The nanobody in this exercise covers a mixed patch on thymidylate kinase from Lacticaseibacillus, where strands, loops and helix bring together leucines, small polar side chains and aspartates.

Target sequence: MKLVHIIGADGTGKSTICLELENVLHSSHAHDLYRSNPSLHDFIGIYQLPDNEVVAIISQGDLEQIIKKHIVELEKELNVLSLSFPDLDYLVLTSRSKGAGYCFVRNLCDTKIVGTKRLASVNYFPFRTNKLTLNNNTEMDQKNCLRSSYGKHLSSLDRV

Starting nanobody: EVQLLESGGGLVQPGGSLRLSCAASGRTSKLRVMGWFRQAPGKGREFVATIAVSTGKTYYGDSVKGRFTISRDNSKNTAYLQMNSLRAEDTAVYYCAAVQRVINRGDNPDDFDYWGQGTQVTVSS

A model of the two together, with the target as the first chain:
């Protein structure tokens, strides 16, 4: 699974970037499997691409408790579709640039535990809102893997 | 491409048991649902059972609930149909089916992209 982490302070357009990403998916002929709040910027979406890849987007995620709540809700909706987190090719999450929410998302990558599932792999793609532009689907795949300076694996990652 | 190879069909007496196997090969890493359908002479394909590859969630046709069990071996990409308490009306050609797309329950044969050639099950005295 590729974890796309949209990072920025409040009011830096994290939800707007998630909505633009959804528009790029639709322009690439993605089919909506699930969409909460159909007209709102704060949403959970599950999409299938023509190549059978599955993308999930959680647009709201400033605080740790909010991110956890939405992951629980996403897992519930996946189970309605007879899916689970290992079926996701992409998961898009948002957080602030620091704090418990940021650390929570980083810990998902380090532990490979998302909701109730342990994943074989989690590839991490951080994007900061002042530098993030999603013009097409290929941008989600083109970013270099960045190692974080924070997280529960600091002993393995702190050698910089 | 996915290829499906069925086995385990045959002749059995009423009340007997059979176990069908369906081995998947090719691009199996993206399989999402596997299942079984059956076709008696002069009839359409009837839904028997499906299993979701990642969750293990199962669905059964009403005529086989409580008698048939679908399962899957994750390491072998193989689905099994355990058929117990077999009846004459279970006589049919049994087809394995698979799909890489997200689908609902998988009780509609039109949802499936890959099909085996079928294995005959005959329940007769």
């Amino acid at each position: 699974m590729k974890l796309v982490h949209i990072i920025g302070a409040d009011g830096t357009g994290k939800s707007t970037i998630c909505l633009e990403l959804e528009n790029v998916l639709h322009s690439s002929h993605a089919h909506d499997l699930y969409r909460s709040n159909p007209s709102l910027h704060d949403f959970i979406g599950i999409y299938q691409l023509p190549d059978n890849e599955v993308v999930a987007i959680i647009s709201q995620g400033d605080l740790e408790q909010i991110i956890k709540k939405h992951i629980v809700e996403l897992e519930k909706e996946l189970n309605v579709l007879s899916l689970s987190f290992p079926d996701l090719d992409y998961l898009v999450l948002t957080s602030r640039s620091k704090g418990a929410g940021y650390c929570f998302v980083r810990n998902l990558c380090d532990t490979k535990i998302v909701g109730t599932k342990r994943l074989a792999s989690v590839n991490y793609f951080p994007f900061r809102t002042n530098k993030l532009t999603l013009n097409n689907n290929t941008e989600m795949d083109q970013k270099n893997c960045l190692r974080s300076s924070y997280g529960k694996h600091l002993s393995s990652l702190d050698r910089v | 491409e996915v290829q499906l190879l069925e086995s385990g069909g045959g002749l059995v007496q009423p009340g007997g048991s059979l176990r069908l196997s369906c081995a998947a090969s090719g691009r199996t890493s993206k399989l999402r649902v596997m299942g079984w359908f059956r076709q008696a002479p002069g009839k359409g394909r009837e839904f028997v059972a499906t299993i979701a590859v990642s969750t293990g969630k199962t669905y059964y046709g009403d005529s086989v609930k409580g008698r048939f069990t679908i399962s899957r071996d994750n390491s072998k990409n193989t689905a099994y149909l355990q058929m117990n308490s077999l009846r004459a009306e279970d006589t049919a050609v049994y087809y394995c089916a698979a799909v890489q797309r997200v689908i609902n329950r998988g009780d509609n044969p039109d949802d499936f992209d890959y099909w085996g050639q079928g294995t005959q099950v005959t329940v007769s005295s």

Residues are numbered sequentially along each chain, without an antibody numbering scheme. Every structure and verdict on binding here comes from prediction, and none from experiment.

At the outset, the binder's CDR1 faces the acidic part of the patch. K30 forms a salt bridge with target D89, while R32 pairs with target D87 and D89 and hydrogen-bonds to the backbone of N52. In CDR2, S54 hydrogen-bonds to target D87, and T55 rests against the target's loop residues S82 and L83. In CDR3, R101 lies against target N52, and V102 sits among target L33, Q48 and L83. Each mutant is made from the running best, initially this design, and compared with it.

## Position 106

What does G106→R in CDR3 do? The mutant scores level with the running best. Glycine has no lasting contact with the target, whereas arginine reaches target S82 with a hydrogen bond, and the backbone of binder V102 gains one to target Q48. These additions bring no clear advantage, so the mutation is left behind.

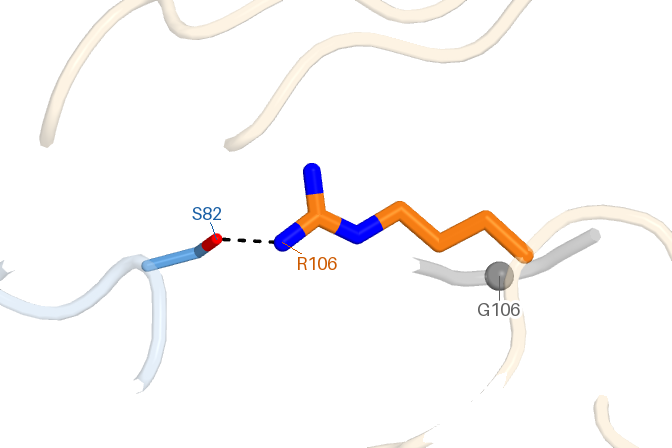
G106→R beside target S82, with the old side chain in gray, the new one in orange and target residues in blue, as in all the close-ups. Here and below, any dashes link polar atoms that lie close in one sampled model; the text follows the consensus of the predictions, so the two can differ.

## Tyrosine at 57

How does K57→Y in CDR2 fare? It is predicted to bind more weakly. The lysine only grazes target N79 and S82, yet with tyrosine the binder cannot be placed reliably. A rigid ring may be harder to accommodate here than a flexible chain, and K57 stays.

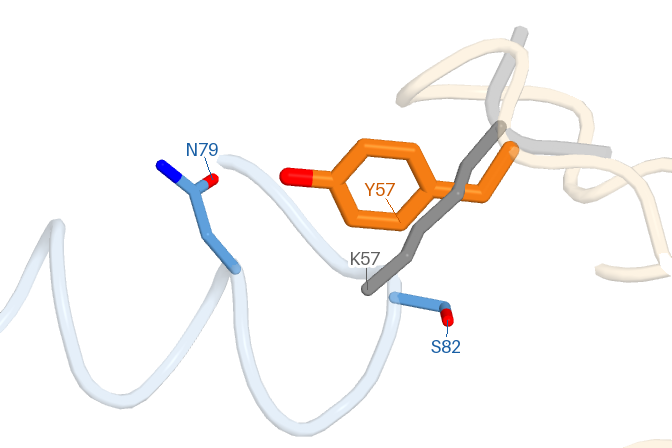
K57→Y with target N79 and S82.

## Leucine at 102

What follows from V102→L in CDR3? The change is predicted to destabilize the complex. Valine nestles against target L33, Q48 and L83, and the leucine mutant has no dependable binding position. Both side chains are hydrophobic, so leucine's longer reach and different branching are the likely difficulty.

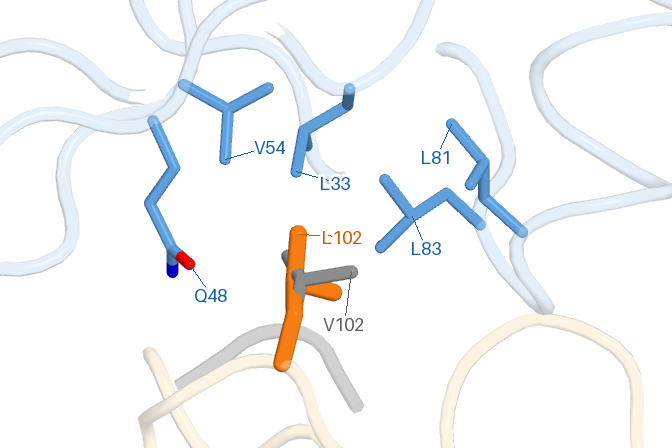
V102→L among target L33, Q48, V54, L81 and L83.

## Methionine at 32

How does R32→M in CDR1 compare? This mutant scores below the running best. Methionine keeps much of arginine's length but can neither pair with target D87 and D89 nor donate a side-chain hydrogen bond to the backbone of N52. Its docking is uncertain, perhaps because nothing replaces those polar contacts.

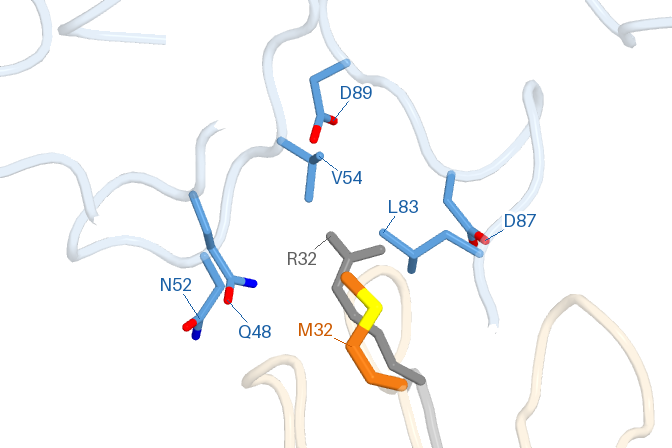
R32→M with target Q48, N52, V54, L83, D87 and D89 around it.

## Positions 100 and 104

What happens when Q100→S and N104→R enter CDR3 together? Predicted binding is essentially unchanged. Glutamine at 100 brushes target Q48 and N52, and serine brushes only N52. Position 104 goes from no stable contact to a faint touch on target V80 and L81. One marginal contact seems to be traded for another, and neither mutation is kept.

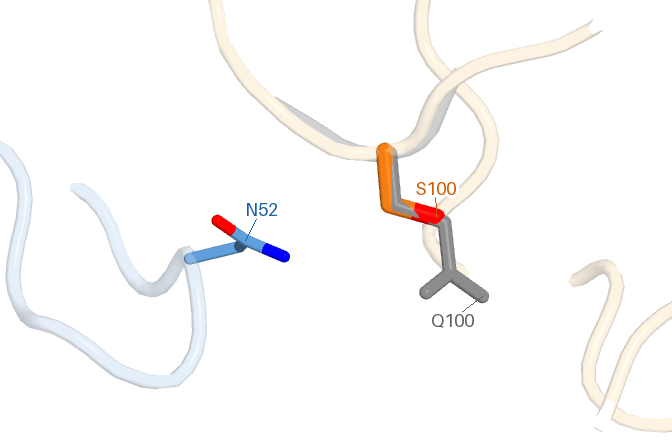
Q100→S next to target N52.

## Positions 32 and 59

What comes of R32→S in CDR1 with Y59→H in CDR2? The pair is predicted to weaken binding, and no convincing complex emerges. Serine is uncharged and far shorter than the arginine that reaches target N52, D87 and D89, while Y59 only skims target S82. Position 32 is the likelier cause, though the two changes are not separated.

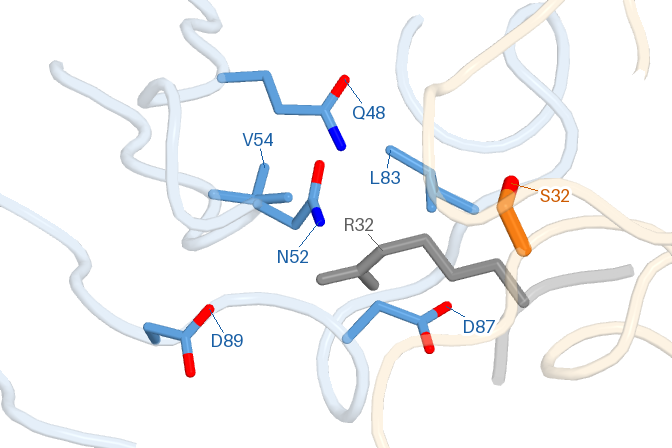
R32→S near target Q48, N52, V54, L83, D87 and D89.

## Leucine at 57

Where does K57→L in CDR2 rank? It scores below the running best. Lysine's light contact with target N79 and S82 gives way to an unresolved binding position. Together with the tyrosine result, this suggests that a bulky, largely hydrophobic side chain suits these polar neighbors poorly.

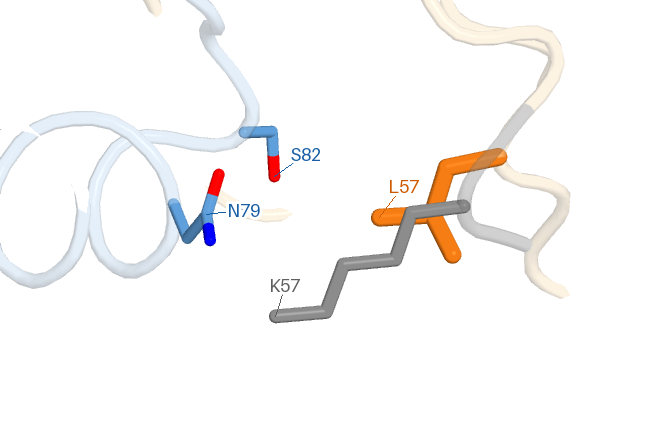
K57→L beside target N79 and S82.

## Serine at 55

What is the effect of T55→S in CDR2? Weaker binding is predicted. Threonine leans on target S82 and L83, but the serine mutant finds no trustworthy placement. Serine retains the hydroxyl and lacks the methyl group, which points to nonpolar contact as the useful contribution here.

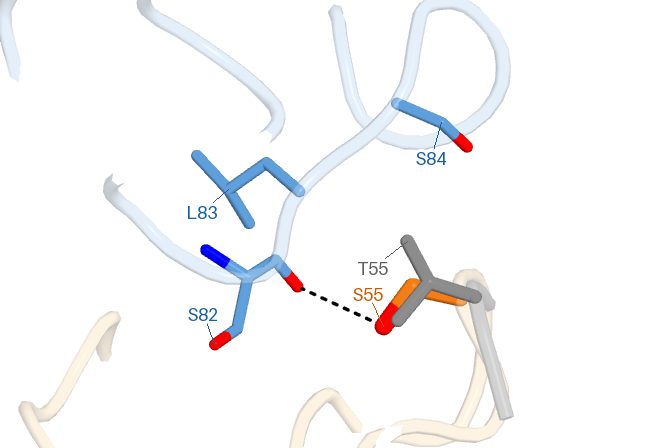
T55→S with target S82, L83 and S84.

## Threonine at 102

How does the complex respond to V102→T in CDR3? The mutation is predicted to destabilize it. Threonine has nearly the shape of the valine that fits against target L33, Q48 and L83, yet the binder's position becomes doubtful. Replacing a methyl with a hydroxyl probably carries a cost beside the leucines, which offer it no side-chain hydrogen bonds.

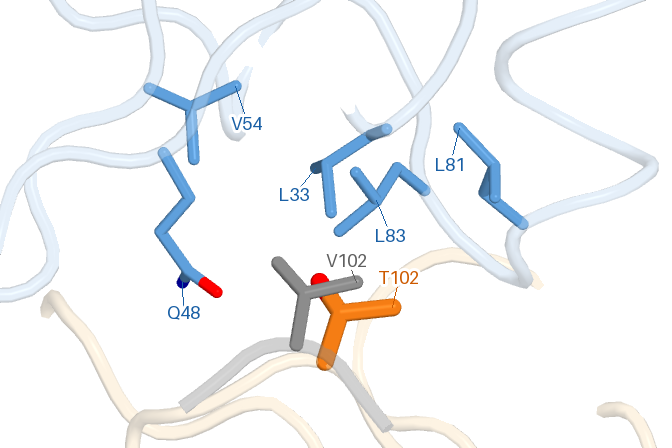
V102→T among target L33, Q48, V54, L81 and L83.

## Positions 54 and 102

What do S54→I in CDR2 and V102→D in CDR3 do together? The double mutant scores below the running best, with no reliable docking. Isoleucine cannot make serine's hydrogen bond to target D87, and aspartate brings a charge to the spot where valine meets target L33 and L83. Either change could account for the result.

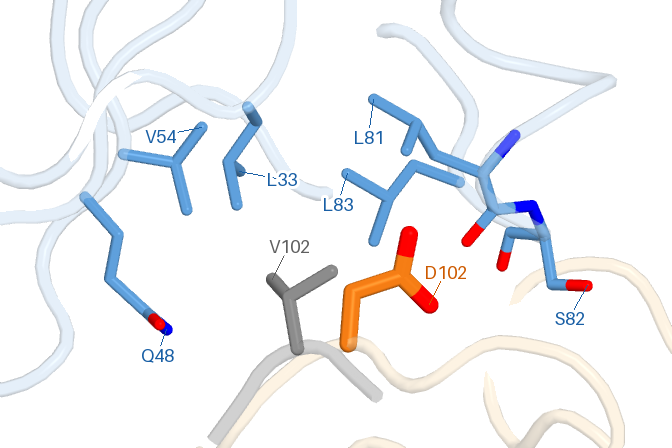
V102→D, laid onto the earlier design's pose, with target L33, Q48, V54, L81, S82 and L83.

## Position 101

How does R101→Y in CDR3 turn out? This mutant is predicted to bind more weakly. Arginine lies along target N52, and with tyrosine the arrangement of the partners is unclear. The ring may fit less easily than a flexible chain, but the contacts offer no firm explanation.

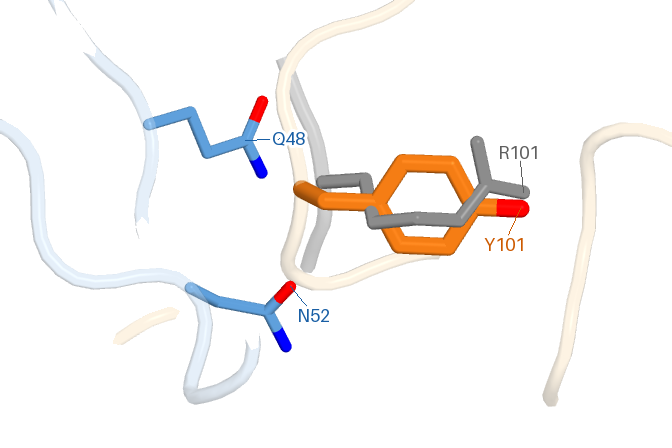
R101→Y beside target Q48 and N52.

## Isoleucine at 102

What does V102→I in CDR3 bring? It scores below the running best. Isoleucine preserves valine's branching and adds just one carbon, but the fit against target L33, Q48 and L83 is no longer predicted with any assurance. Given the leucine and threonine results, the site appears selective for both size and nonpolar character.

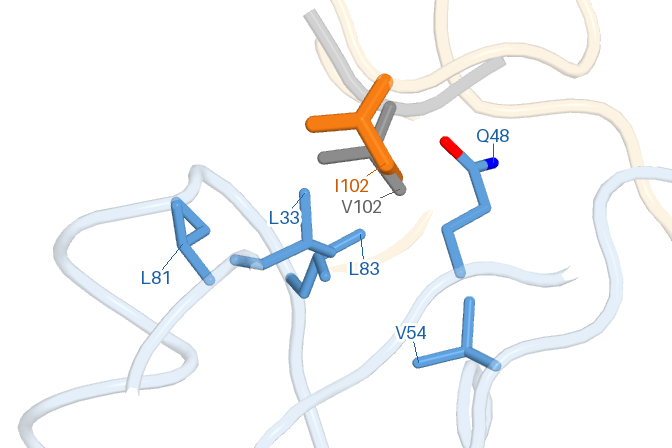
V102→I among target L33, Q48, V54, L81 and L83.

## Positions 32 and 52

How do R32→D in CDR1 and A52→V in CDR2 perform? Together they are predicted to destabilize the complex, and the binder has no settled position. Aspartate puts a negative charge where arginine pairs with target D87 and D89, so repulsion is plausible. Valine also adds bulk where binder A52 just reaches target S82, and its share of the effect is unknown.

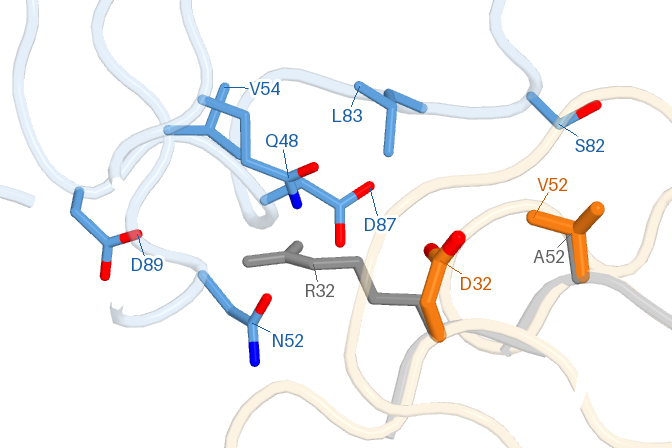
R32→D and A52→V, laid onto the earlier design's pose, with target Q48, N52, V54, S82, L83, D87 and D89.

## Histidine at 32

What is the verdict on R32→H in CDR1? It is predicted to bind more tightly and becomes the running best. Arginine's salt bridges to target D87 and D89 disappear, as does its bond to N52, and histidine instead hydrogen-bonds to the backbone of target L81. In CDR3, the backbones of Q100 and V102 gain hydrogen bonds to target Q48, and Q100 also bonds to target N52.

The salt bridges at 32 are therefore dispensable in the model. The compact ring may let CDR3 settle closer while supplying a polar anchor that methionine, serine and aspartate apparently cannot.

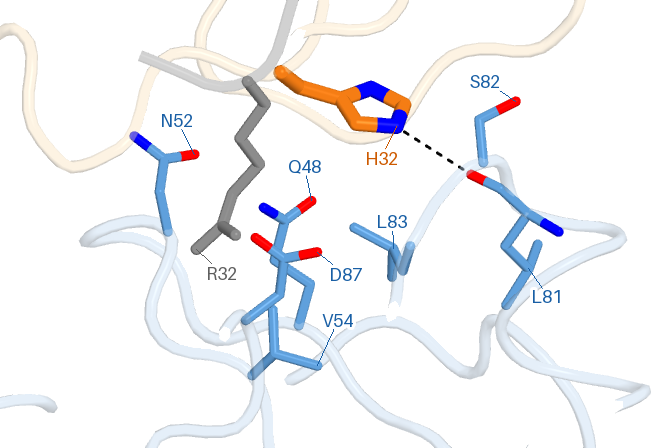
R32→H with target Q48, N52, V54, L81, S82, L83 and D87.

## Lysine at 100

With H32 in place, how does Q100→K in CDR3 do? It scores above the running best and is carried forward. Lysine gives up glutamine's hydrogen bond to target N52 but still lies against that residue and keeps the backbone bond to Q48. Elsewhere, binder K30 gains a hydrogen bond to the backbone of target D87. That bond may help, as may added positive charge near an acidic patch.

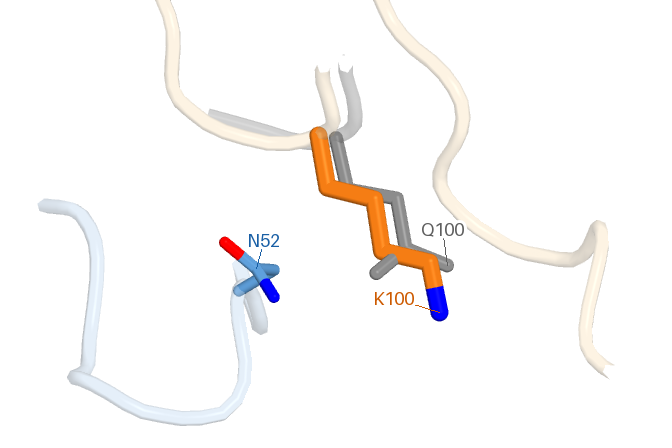
Q100→K next to target N52.

## Positions 106 and 113

What results from combining G106→R and D113→E in CDR3? The pair is predicted to stabilize the complex, and both join the running best. Neither position holds a persistent target contact before or after, so the contacts do not explain the gain. G106→R alone is neutral in the starting design, but the background has since changed, and neither mutation can be given the credit.

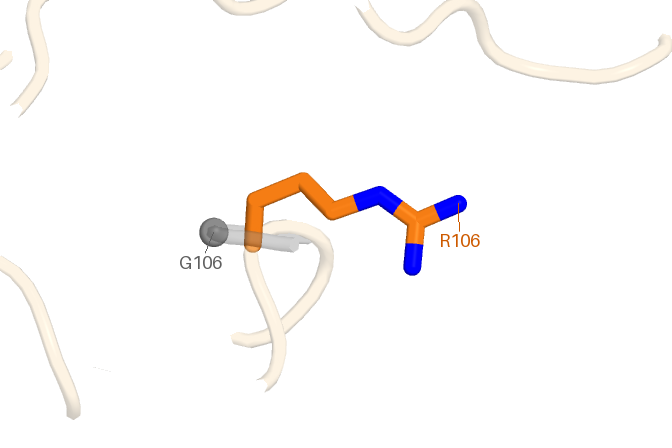
G106→R, with no target residue close enough to be drawn.

## Positions 55 and 57

How do T55→V and K57→N in CDR2 compare? Tighter binding is predicted, and the running best takes up both. Valine maintains threonine's contact with target S82 and L83, while asparagine turns lysine's glancing approach into a hydrogen bond with S82. This fits the earlier hints that 55 favors nonpolar contact and 57 a polar partner, although their separate contributions are untested.

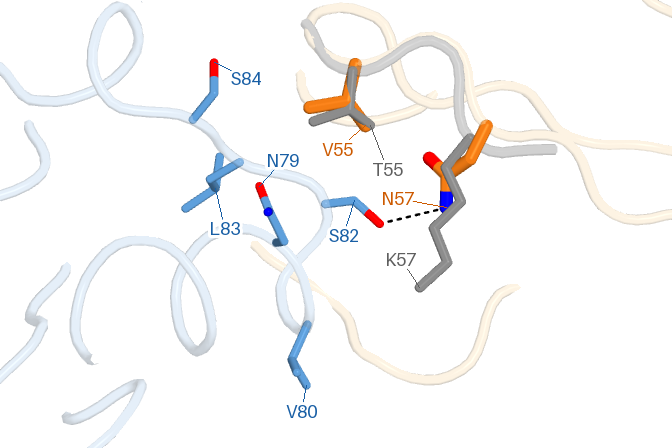
T55→V and K57→N with target N79, V80, S82, L83 and S84.

## Positions 32 and 101

What happens with H32→M in CDR1 and R101→N in CDR3? The mutant scores far below the running best and yields no credible placement. Methionine cannot reproduce histidine's hydrogen bond to the backbone of target L81, and asparagine replaces an arginine that by now only grazes target Q48 and N52. The earlier methionine result casts suspicion on position 32, but either mutation may contribute, and neither is retained.

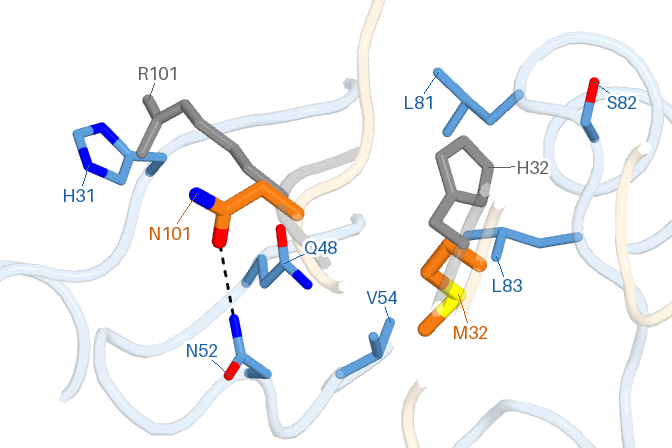
H32→M and R101→N with target H31, Q48, N52, V54, L81, S82 and L83.

## What this target wants

The overall best carries R32→H, T55→V, K57→N, Q100→K, G106→R and D113→E. It scores far above the starting nanobody, and its interface is predicted with moderate confidence.

Final nanobody: EVQLLESGGGLVQPGGSLRLSCAASGRTSKLHVMGWFRQAPGKGREFVATIAVSVGNTYYGDSVKGRFTISRDNSKNTAYLQMNSLRAEDTAVYYCAAVKRVINRRDNPDDFEYWGQGTQVTVSS

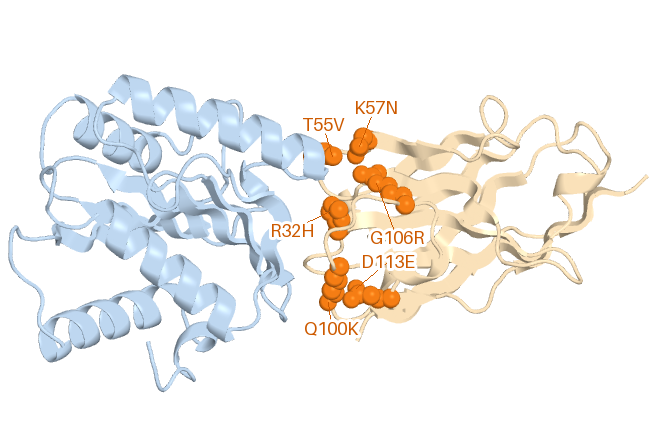
The whole final complex, with the target in pale blue, the binder in pale orange and side chains that differ from the start as orange spheres.

The predictions favor a small hydrophobic contact surrounded by well-placed hydrogen bonds. At binder position 102 they prefer valine, which fits against target L33, Q48, L81 and L83 and bonds to Q48 through its backbone. Next along the interface, K100 also offers its backbone to target Q48 and lays its long side chain against N52.

In CDR1, they favor histidine at 32 for the backbone of target L81. The best design keeps K30, which touches target N52, bonds to the backbone of D87 and forms a salt bridge with D89. Its S54 in CDR2 also bonds to D87, though neither K30 nor S54 is tested alone. Around target S82 and L83, the preferred pairing is a small, branched, nonpolar residue at 55 and a short polar one at 57. R106 also hydrogen-bonds to target S82 in the final model, but its own value is uncertain.

The predictions argue against larger or more polar side chains at 102, serine at 55, tyrosine or leucine at 57, tyrosine at 101 and methionine at 32. Serine or aspartate at 32 also looks unfavorable, although each appears only alongside another mutation.